Interviewer: The target is a putative pre-16S rRNA nuclease from a Chloroflexota bacterium, possibly just one domain of it: MRWLAVDPGDTYIGLAVSDPTGTVVRPLATLKHDSYAASAAKILKAAEEQLAQGIIVGLPLDEEGAVGPQARKASRLAEALRAVSALTIVLHDESLSSREAHRLRRAAGKKKRPRNNTEHAQAAAVILQSYLDEHTPTPTAR

The starting binder is a nanobody, numbered sequentially along its chain: QVQLVESGGGLVQVGGSLRLSCVVSGSTISGKSIGWYRQAPGKRREMVADIYSGNLTFYAGSVKGRFTISRDNAKKTSYLQMNNVKPEDTGVYYCRLSRYGTYWGQGTQVTVSS

A model of the two together, with the target as the first chain:
Amino acid sequence: MRWLAVDPGDTYIGLAVSDPTGTVVRPLATLKHDSYAASAAKILKAAEEQLAQGIIVGLPLDEEGAVGPQARKASRLAEALRAVSALTIVLHDESLSSREAHRLRRAAGKKKRPRNNTEHAQAAAVILQSYLDEHTPTPTAR
Amino acid sequence: QVQLVESGGGLVQVGGSLRLSCVVSGSTISGKSIGWYRQAPGKRREMVADIYSGNLTFYAGSVKGRFTISRDNAKKTSYLQMNNVKPEDTGVYYCRLSRYGTYWGQGTQVTVSS
């Protein structure tokens, strides 16, 4: 199953995609965040172009697993996607990848020119790899 | 070690209700996320509902409005209330505990019959 992953930053949204087997993950693009509805429409267009069958939205919980303002924003984006899409939409806790994803977002945030914003897409790729690692299709199939 | 045990599965008529339980042993569940997933024969496992700390929930579009996830941290238990079930709800239901590791239960069968 091909997945598209979303890093739901404040200003910019990073995208990454898997191959159909879920083995290869690559950064895809960065989008400027707008309204939840407008951002959801851009994400769905990217998913359609990539033939993705599911969308993963990173959920930035705090160190204790609590839902803060950033996690609420991520949840609202996921709800906006579910409201206008028949694709599988899931939230993914970024806990194991959070430090690397935060570093990439900070680096990208210091770059105000879009052509140097691959860090957002790279953060999305980290989220996607984390999801695939936790959701191996047959980890207990025996 | 951490173990998850689902229960409450079985046969249910279309339009009926069923309540699943997931009991966690070997860990607290406070501050961790619990999810319910299902797998029908020949299909991949899919998310049904997630519950995070602070009672934030997220549902698959196919079950929203019909299913309710909840948790009782003192009992180390999550519940999935399944109402108005449909044939498409047939499958093995798994619970998942995540954050600082990922743990899965062995599953409980739900079969919706007409």

Designer: Every structure and every effect on binding discussed here is computed, not measured.

Interviewer: Does the replacement R96H, in the binder's CDR3, favour binding or disfavour it?

Designer: It is predicted to disfavour it, so the starting design remains our template, the best so far. Arg96 forms a salt bridge with the target's Glu134. Histidine, shorter and mostly uncharged, lies against the target's His135 instead. The binder's Thr102 comes to touch Glu134, but that apparently cannot make up for the lost charge pair.

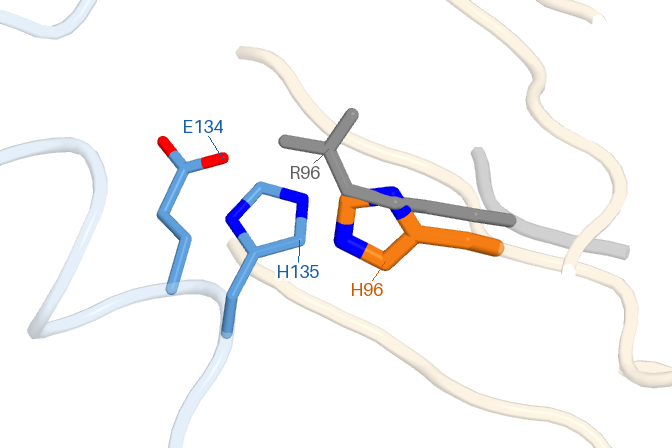
R96H beside Glu134 and His135, with the old side chain in gray, the new one in orange and target residues in blue. Here and below, any dashes link polar atoms that lie close in one sampled model; only those that persist from model to model count as bonds in the text.

Interviewer: My colleague thinks the Y52F variant, in CDR2, binds more poorly than the template. Is that true?

Designer: No, it is predicted to bind more strongly, and becomes the template. Tyr52 rests on the target's Leu59 and Leu91. Phenylalanine keeps both contacts and adds Asp93. A ring without a hydroxyl probably suits this leucine patch better. The gain comes even though the binder's Lys64 loses its salt bridge to the target's Glu79.

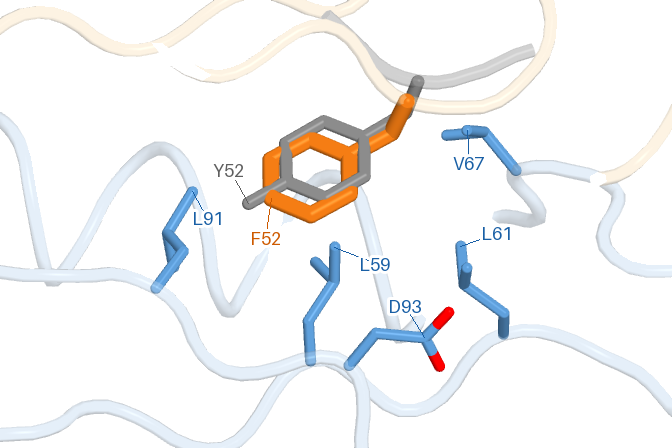
Y52F with the target's Leu59, Leu91 and Asp93.

Interviewer: Predict the effect of S33D, in CDR1, on complex formation.

Designer: Complex formation is predicted to be strongly disfavoured. Ser33 makes a hydrogen bond to the target's Asp93, whereas the aspartate variant cannot be placed reliably on the target. The likely cause is repulsion, with one carboxylate now facing another.

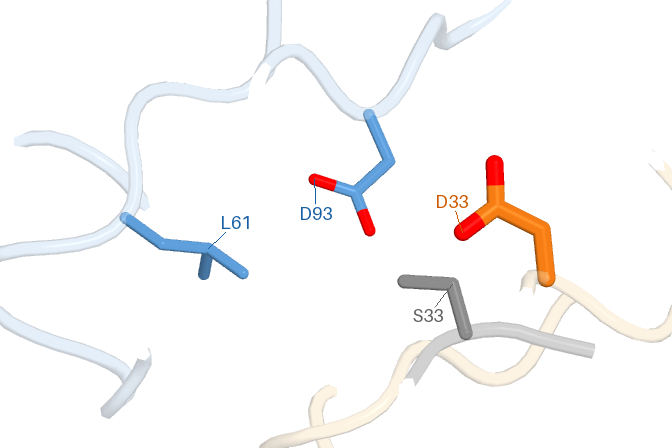
S33D near the target's Leu61 and Asp93.

Interviewer: Should the S53L variant, in CDR2, be considered a downgrade from the template?

Designer: Yes, a large predicted downgrade. Ser53 sits against the target's Gly65 and hydrogen-bonds to its backbone. Leucine still touches Gly65, but its side chain cannot make that bond, and may be too bulky so near the target's loop. The Lys64 bridge to Glu79 returns without rescuing the variant.

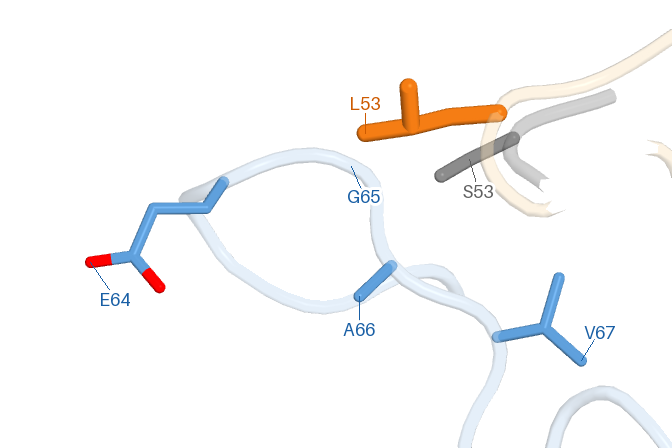
S53L beside the target loop from Glu64 to Val67.

Interviewer: Does F58G, also in CDR2, help binding or hurt it?

Designer: It hurts badly in the prediction. Phe58 spans the target's Ala78, Glu79 and Arg82 on a helix and Ile89, Val90 and Leu91 on a strand. Glycine only grazes Arg82. The binder shifts, and its Tyr59 and Lys64 lose contact with Arg82. I infer that the ring anchors the binder between helix and strand.

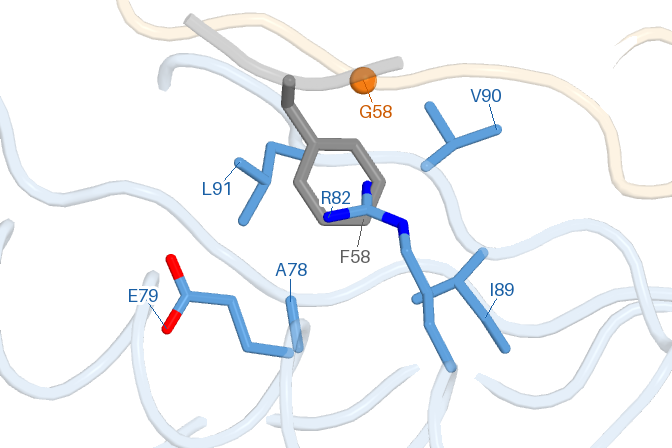
F58G with the target's Ala78, Glu79, Arg82, Ile89, Val90 and Leu91.

Interviewer: My colleague expects G31D, in CDR1, to weaken binding. Does it?

Designer: No, predicted binding is comparable, and the template stays. Gly31 only brushes the target's Glu64 and Gly65, and aspartate only brushes Glu64. This position seems peripheral enough to tolerate an acid near a glutamate.

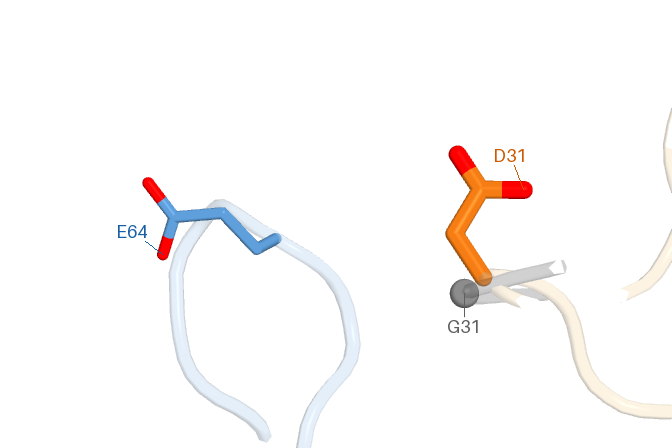
G31D near the target's Glu64.

Interviewer: What do you predict for complex formation with R99N, in CDR3?

Designer: It is predicted to be disfavoured. Arg99 hydrogen-bonds to the target's Ser95 and to the backbone of Asp62 and Glu63, while lying against Gly65 and Leu96. Asparagine keeps no lasting contact, presumably for lack of reach. The binder shifts and its Tyr100 loses a hydrogen bond to the Glu63 backbone, although Lys64 pairs with Glu79 again.

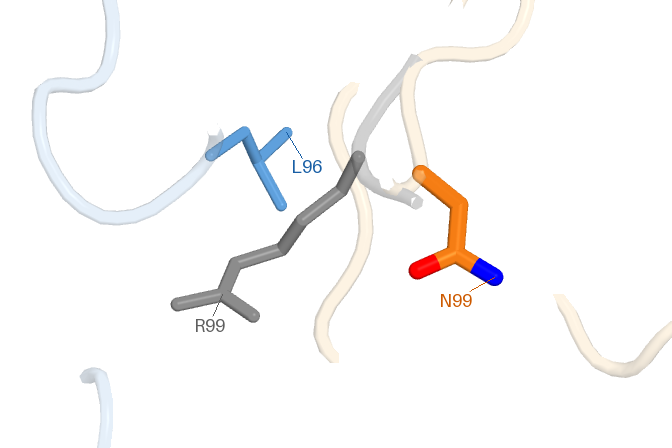
R99N near the target's Leu96, with the old binder laid onto the new pose.

Interviewer: Would the S53I variant count as a step down from the template?

Designer: Yes, the predicted drop is large. Isoleucine contacts the target's Leu61 as well as Gly65, but gives up serine's hydrogen bond to the backbone. The binder's Tyr100 also loses its bond to Glu63, while Arg99 gains packing against Ser95 and the Lys64 bridge reappears. As with leucine, hydrophobic bulk seems a poor substitute for a small polar group here.

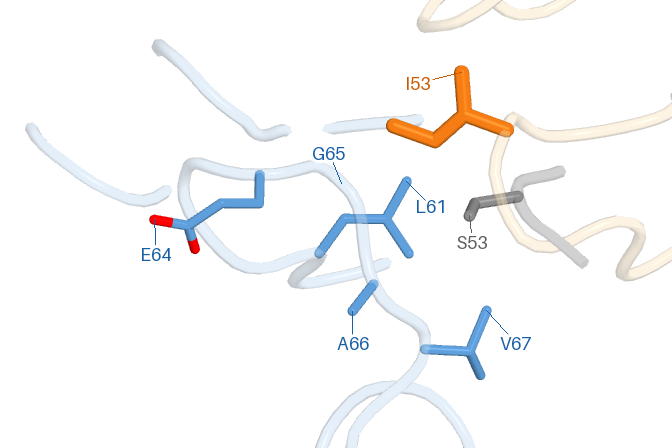
S53I with the target's Leu61 and the loop around Gly65.

Interviewer: Does R99S favour binding or disfavour it?

Designer: It disfavours it, by the prediction. Arginine's hydrogen bonds to Asp62, Glu63 and Ser95 vanish, and serine scarcely reaches the target's Leu96. The binder's Tyr100 again loses its bond to Glu63, and new packing of Ser33 against Asp93 does not compensate. Polarity alone appears insufficient without arginine's length and charged tip.

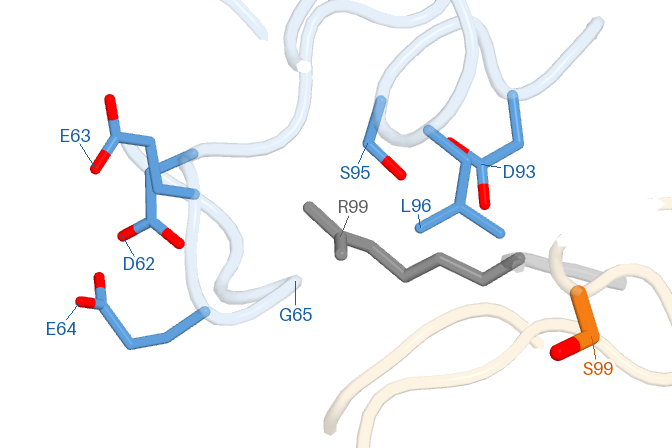
R99S with the target's Asp62, Glu63, Ser95 and Leu96.

Interviewer: Is my colleague right that the D50G variant, in CDR2, binds more poorly than the template?

Designer: Yes, it is predicted to be far poorer. Asp50 makes only a glancing contact with the target's Leu91, yet with glycine no dependable binding pose emerges. The contacts do not explain this. Asp50 might support the binder's own structure, but that is a guess.

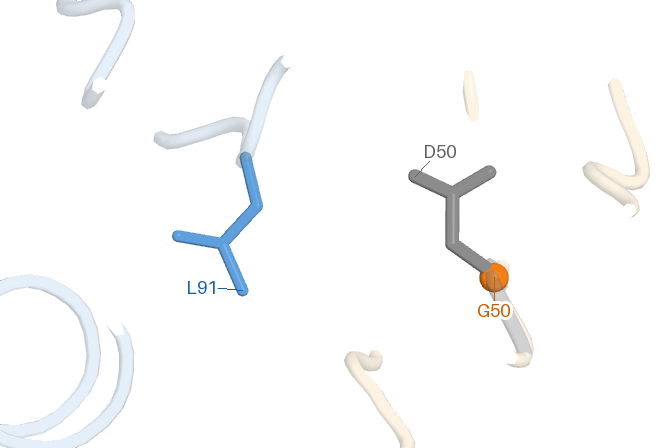
D50G near the target's Leu91, with the variant laid onto the earlier design's pose.

Interviewer: Predict how Y100K, in CDR3, affects complex formation.

Designer: It is predicted to leave it about the same, so the template is kept. Tyr100 hydrogen-bonds to the target's Glu63 backbone and leans on Leu96, while lysine retains only a faint touch on Leu96. Those contacts appear dispensable, so their loss is unlikely to be the main problem in the earlier variants that disturb Tyr100.

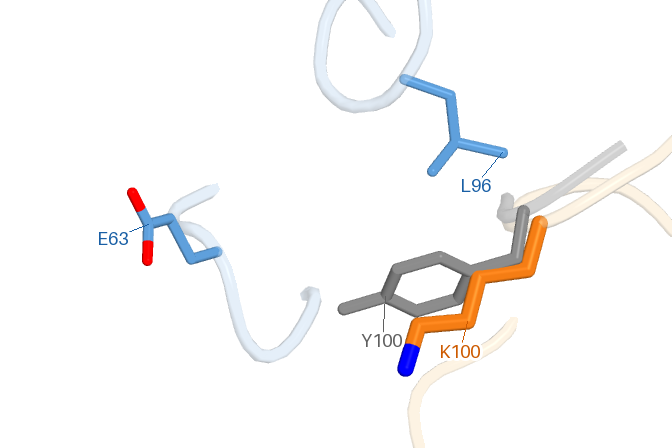
Y100K with the target's Glu63 and Leu96.

Interviewer: Should we consider the S33N variant a downgrade?

Designer: No, it is a predicted upgrade, and becomes the template, with Y52F carried along. Asparagine hydrogen-bonds to the target's Asp93 as serine does, and the binder's Gly54 gains a backbone-to-backbone hydrogen bond with Gly65. The amide may seat the neighbouring CDR2 loop better. Asparagine and aspartate are nearly the same size, so their opposite outcomes suggest that Asp93 wants a neutral donor here and rejects a negative charge.

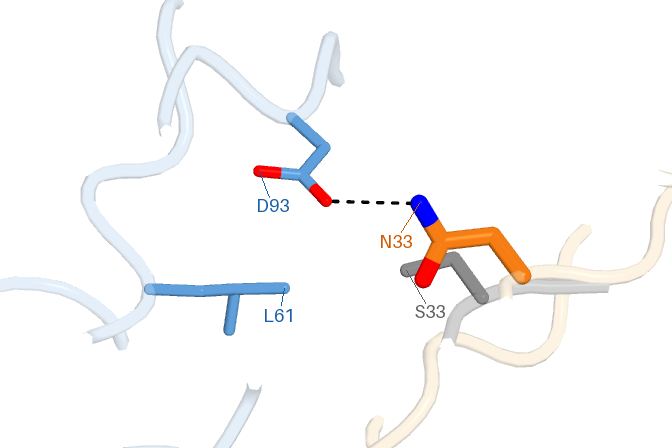
S33N near the target's Leu61 and Asp93.

Interviewer: On this template, does F58L favour binding or disfavour it?

Designer: It strongly disfavours predicted binding. Leucine keeps Val90 and Leu91 on the target's strand, but loses Ile89 and the helix contacts. The binder's Phe52 leaves Asp93, and the Gly54 bond to Gly65 goes. Lys64 regains its bridge and Arg99 touches Gly65, to little avail. Being hydrophobic seems not to be enough without the ring's breadth.

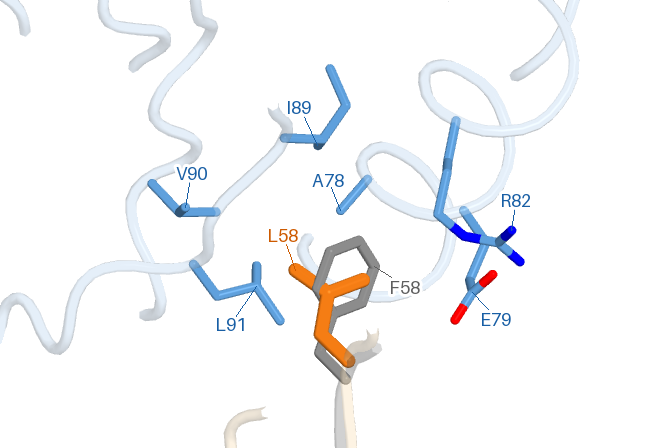
F58L between the target's Ala78, Glu79 and Arg82 and its Ile89, Val90 and Leu91.

Interviewer: My colleague thinks F58G, now combined with Asn33, binds more poorly than the template. Is that so?

Designer: Yes, again far more poorly in the prediction. In place of the ring's broad contact, glycine just skims the target's Arg82 and Ile89. The binder moves, its Gly61 and Lys64 finding hydrogen bonds to Thr88 and Arg82, while its Arg44, Phe52 and Ser53 each lose packing. Scattered new contacts apparently cannot replace the anchor.

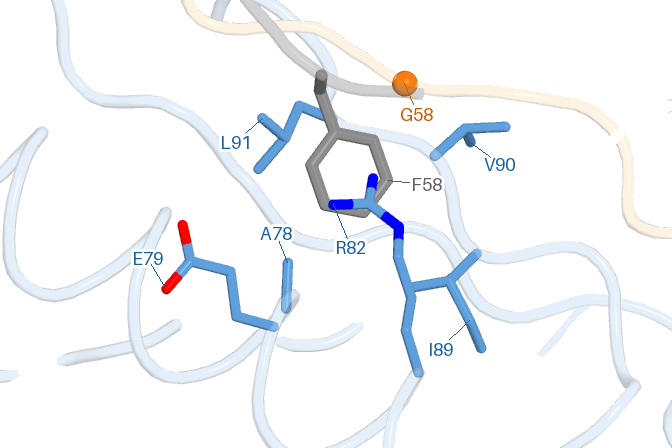
F58G on the Asn33 template, with the target's Ala78, Arg82, Ile89 and Leu91.

Interviewer: What is the outlook for complex formation with F58D?

Designer: It is predicted to be heavily disfavoured. Aspartate forms a salt bridge with the target's Arg82 and still touches Leu91, but the rest of the ring's packing disappears. The binder's Lys64 leaves Arg82, which removes both a contact and a pairing of like charges, and Leu56 leaves Val67. One charge pair seems worth much less than covering this largely nonpolar surface.

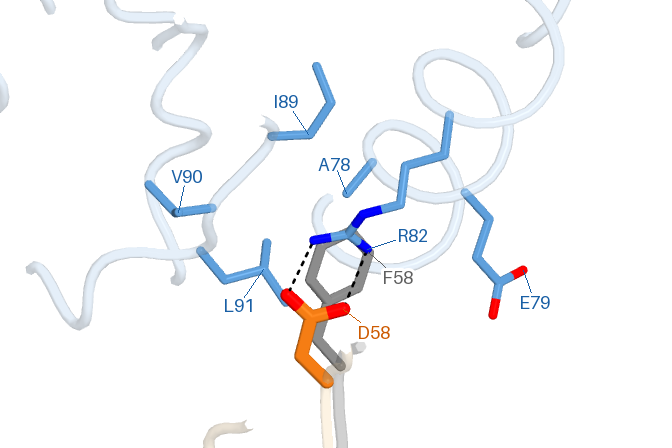
F58D with the target's Glu79, Arg82, Val90 and Leu91.

Interviewer: Is the R99L variant a downgrade from the template?

Designer: Yes, a severe one by prediction. In this template Arg99 forms a salt bridge with the target's Asp93, besides its hydrogen bonds to Ser95 and the Asp62 and Glu63 backbone. With leucine, the binder's position on the target becomes uncertain. Like asparagine and serine, it lacks arginine's reach and charge, and it probably also puts a greasy group in acidic surroundings.

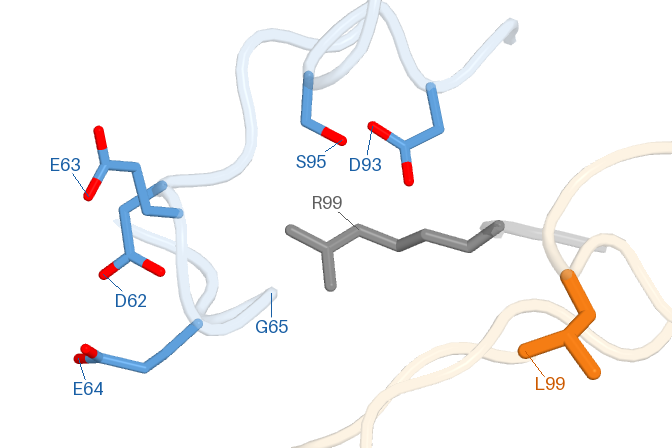
R99L with the target's Asp62, Glu63, Asp93 and Ser95, the variant laid onto the earlier design's pose.

Interviewer: Which design comes out best overall?

Designer: The one carrying Y52F and S33N. It is predicted to bind far better than the start, with a confidently modelled interface, and its sequence is: QVQLVESGGGLVQVGGSLRLSCVVSGSTISGKNIGWYRQAPGKRREMVADIFSGNLTFYAGSVKGRFTISRDNAKKTSYLQMNNVKPEDTGVYYCRLSRYGTYWGQGTQVTVSS

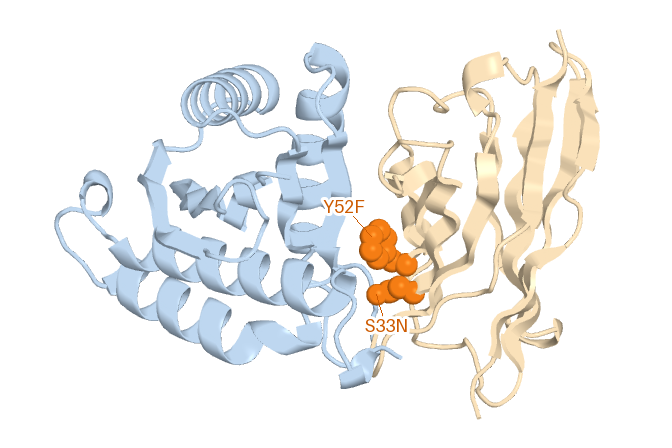
The whole final complex, with the target in pale blue, the binder in pale orange and the side chains changed by S33N and Y52F as orange spheres.

Interviewer: So what does this target want from a binder?

Designer: The predictions favour two aromatic rings in CDR2: Phe58 spanning the target's helix and strand, and Phe52, without a hydroxyl, against Leu59 and Leu91. Around them, they favour well-placed polar groups on the binder: a neutral donor at 33 for Asp93, with asparagine ahead of serine, and a small serine at 53 for the Gly65 backbone. In CDR3 they favour arginine at 96 for Glu134, and at 99 for Asp93, Ser95 and the Asp62 and Glu63 backbone. Asp50 is best kept, although the reason is unclear.

The binder's positions 31 and 100 each tolerate the replacement tried, and its Lys64 bridge to Glu79 appears optional. The predictions argue against an acid at 33, hydrophobic bulk at 53 or 99, glycine at 50, shortening either of those arginines, and trading the ring at 58 for something smaller, even when that buys a salt bridge.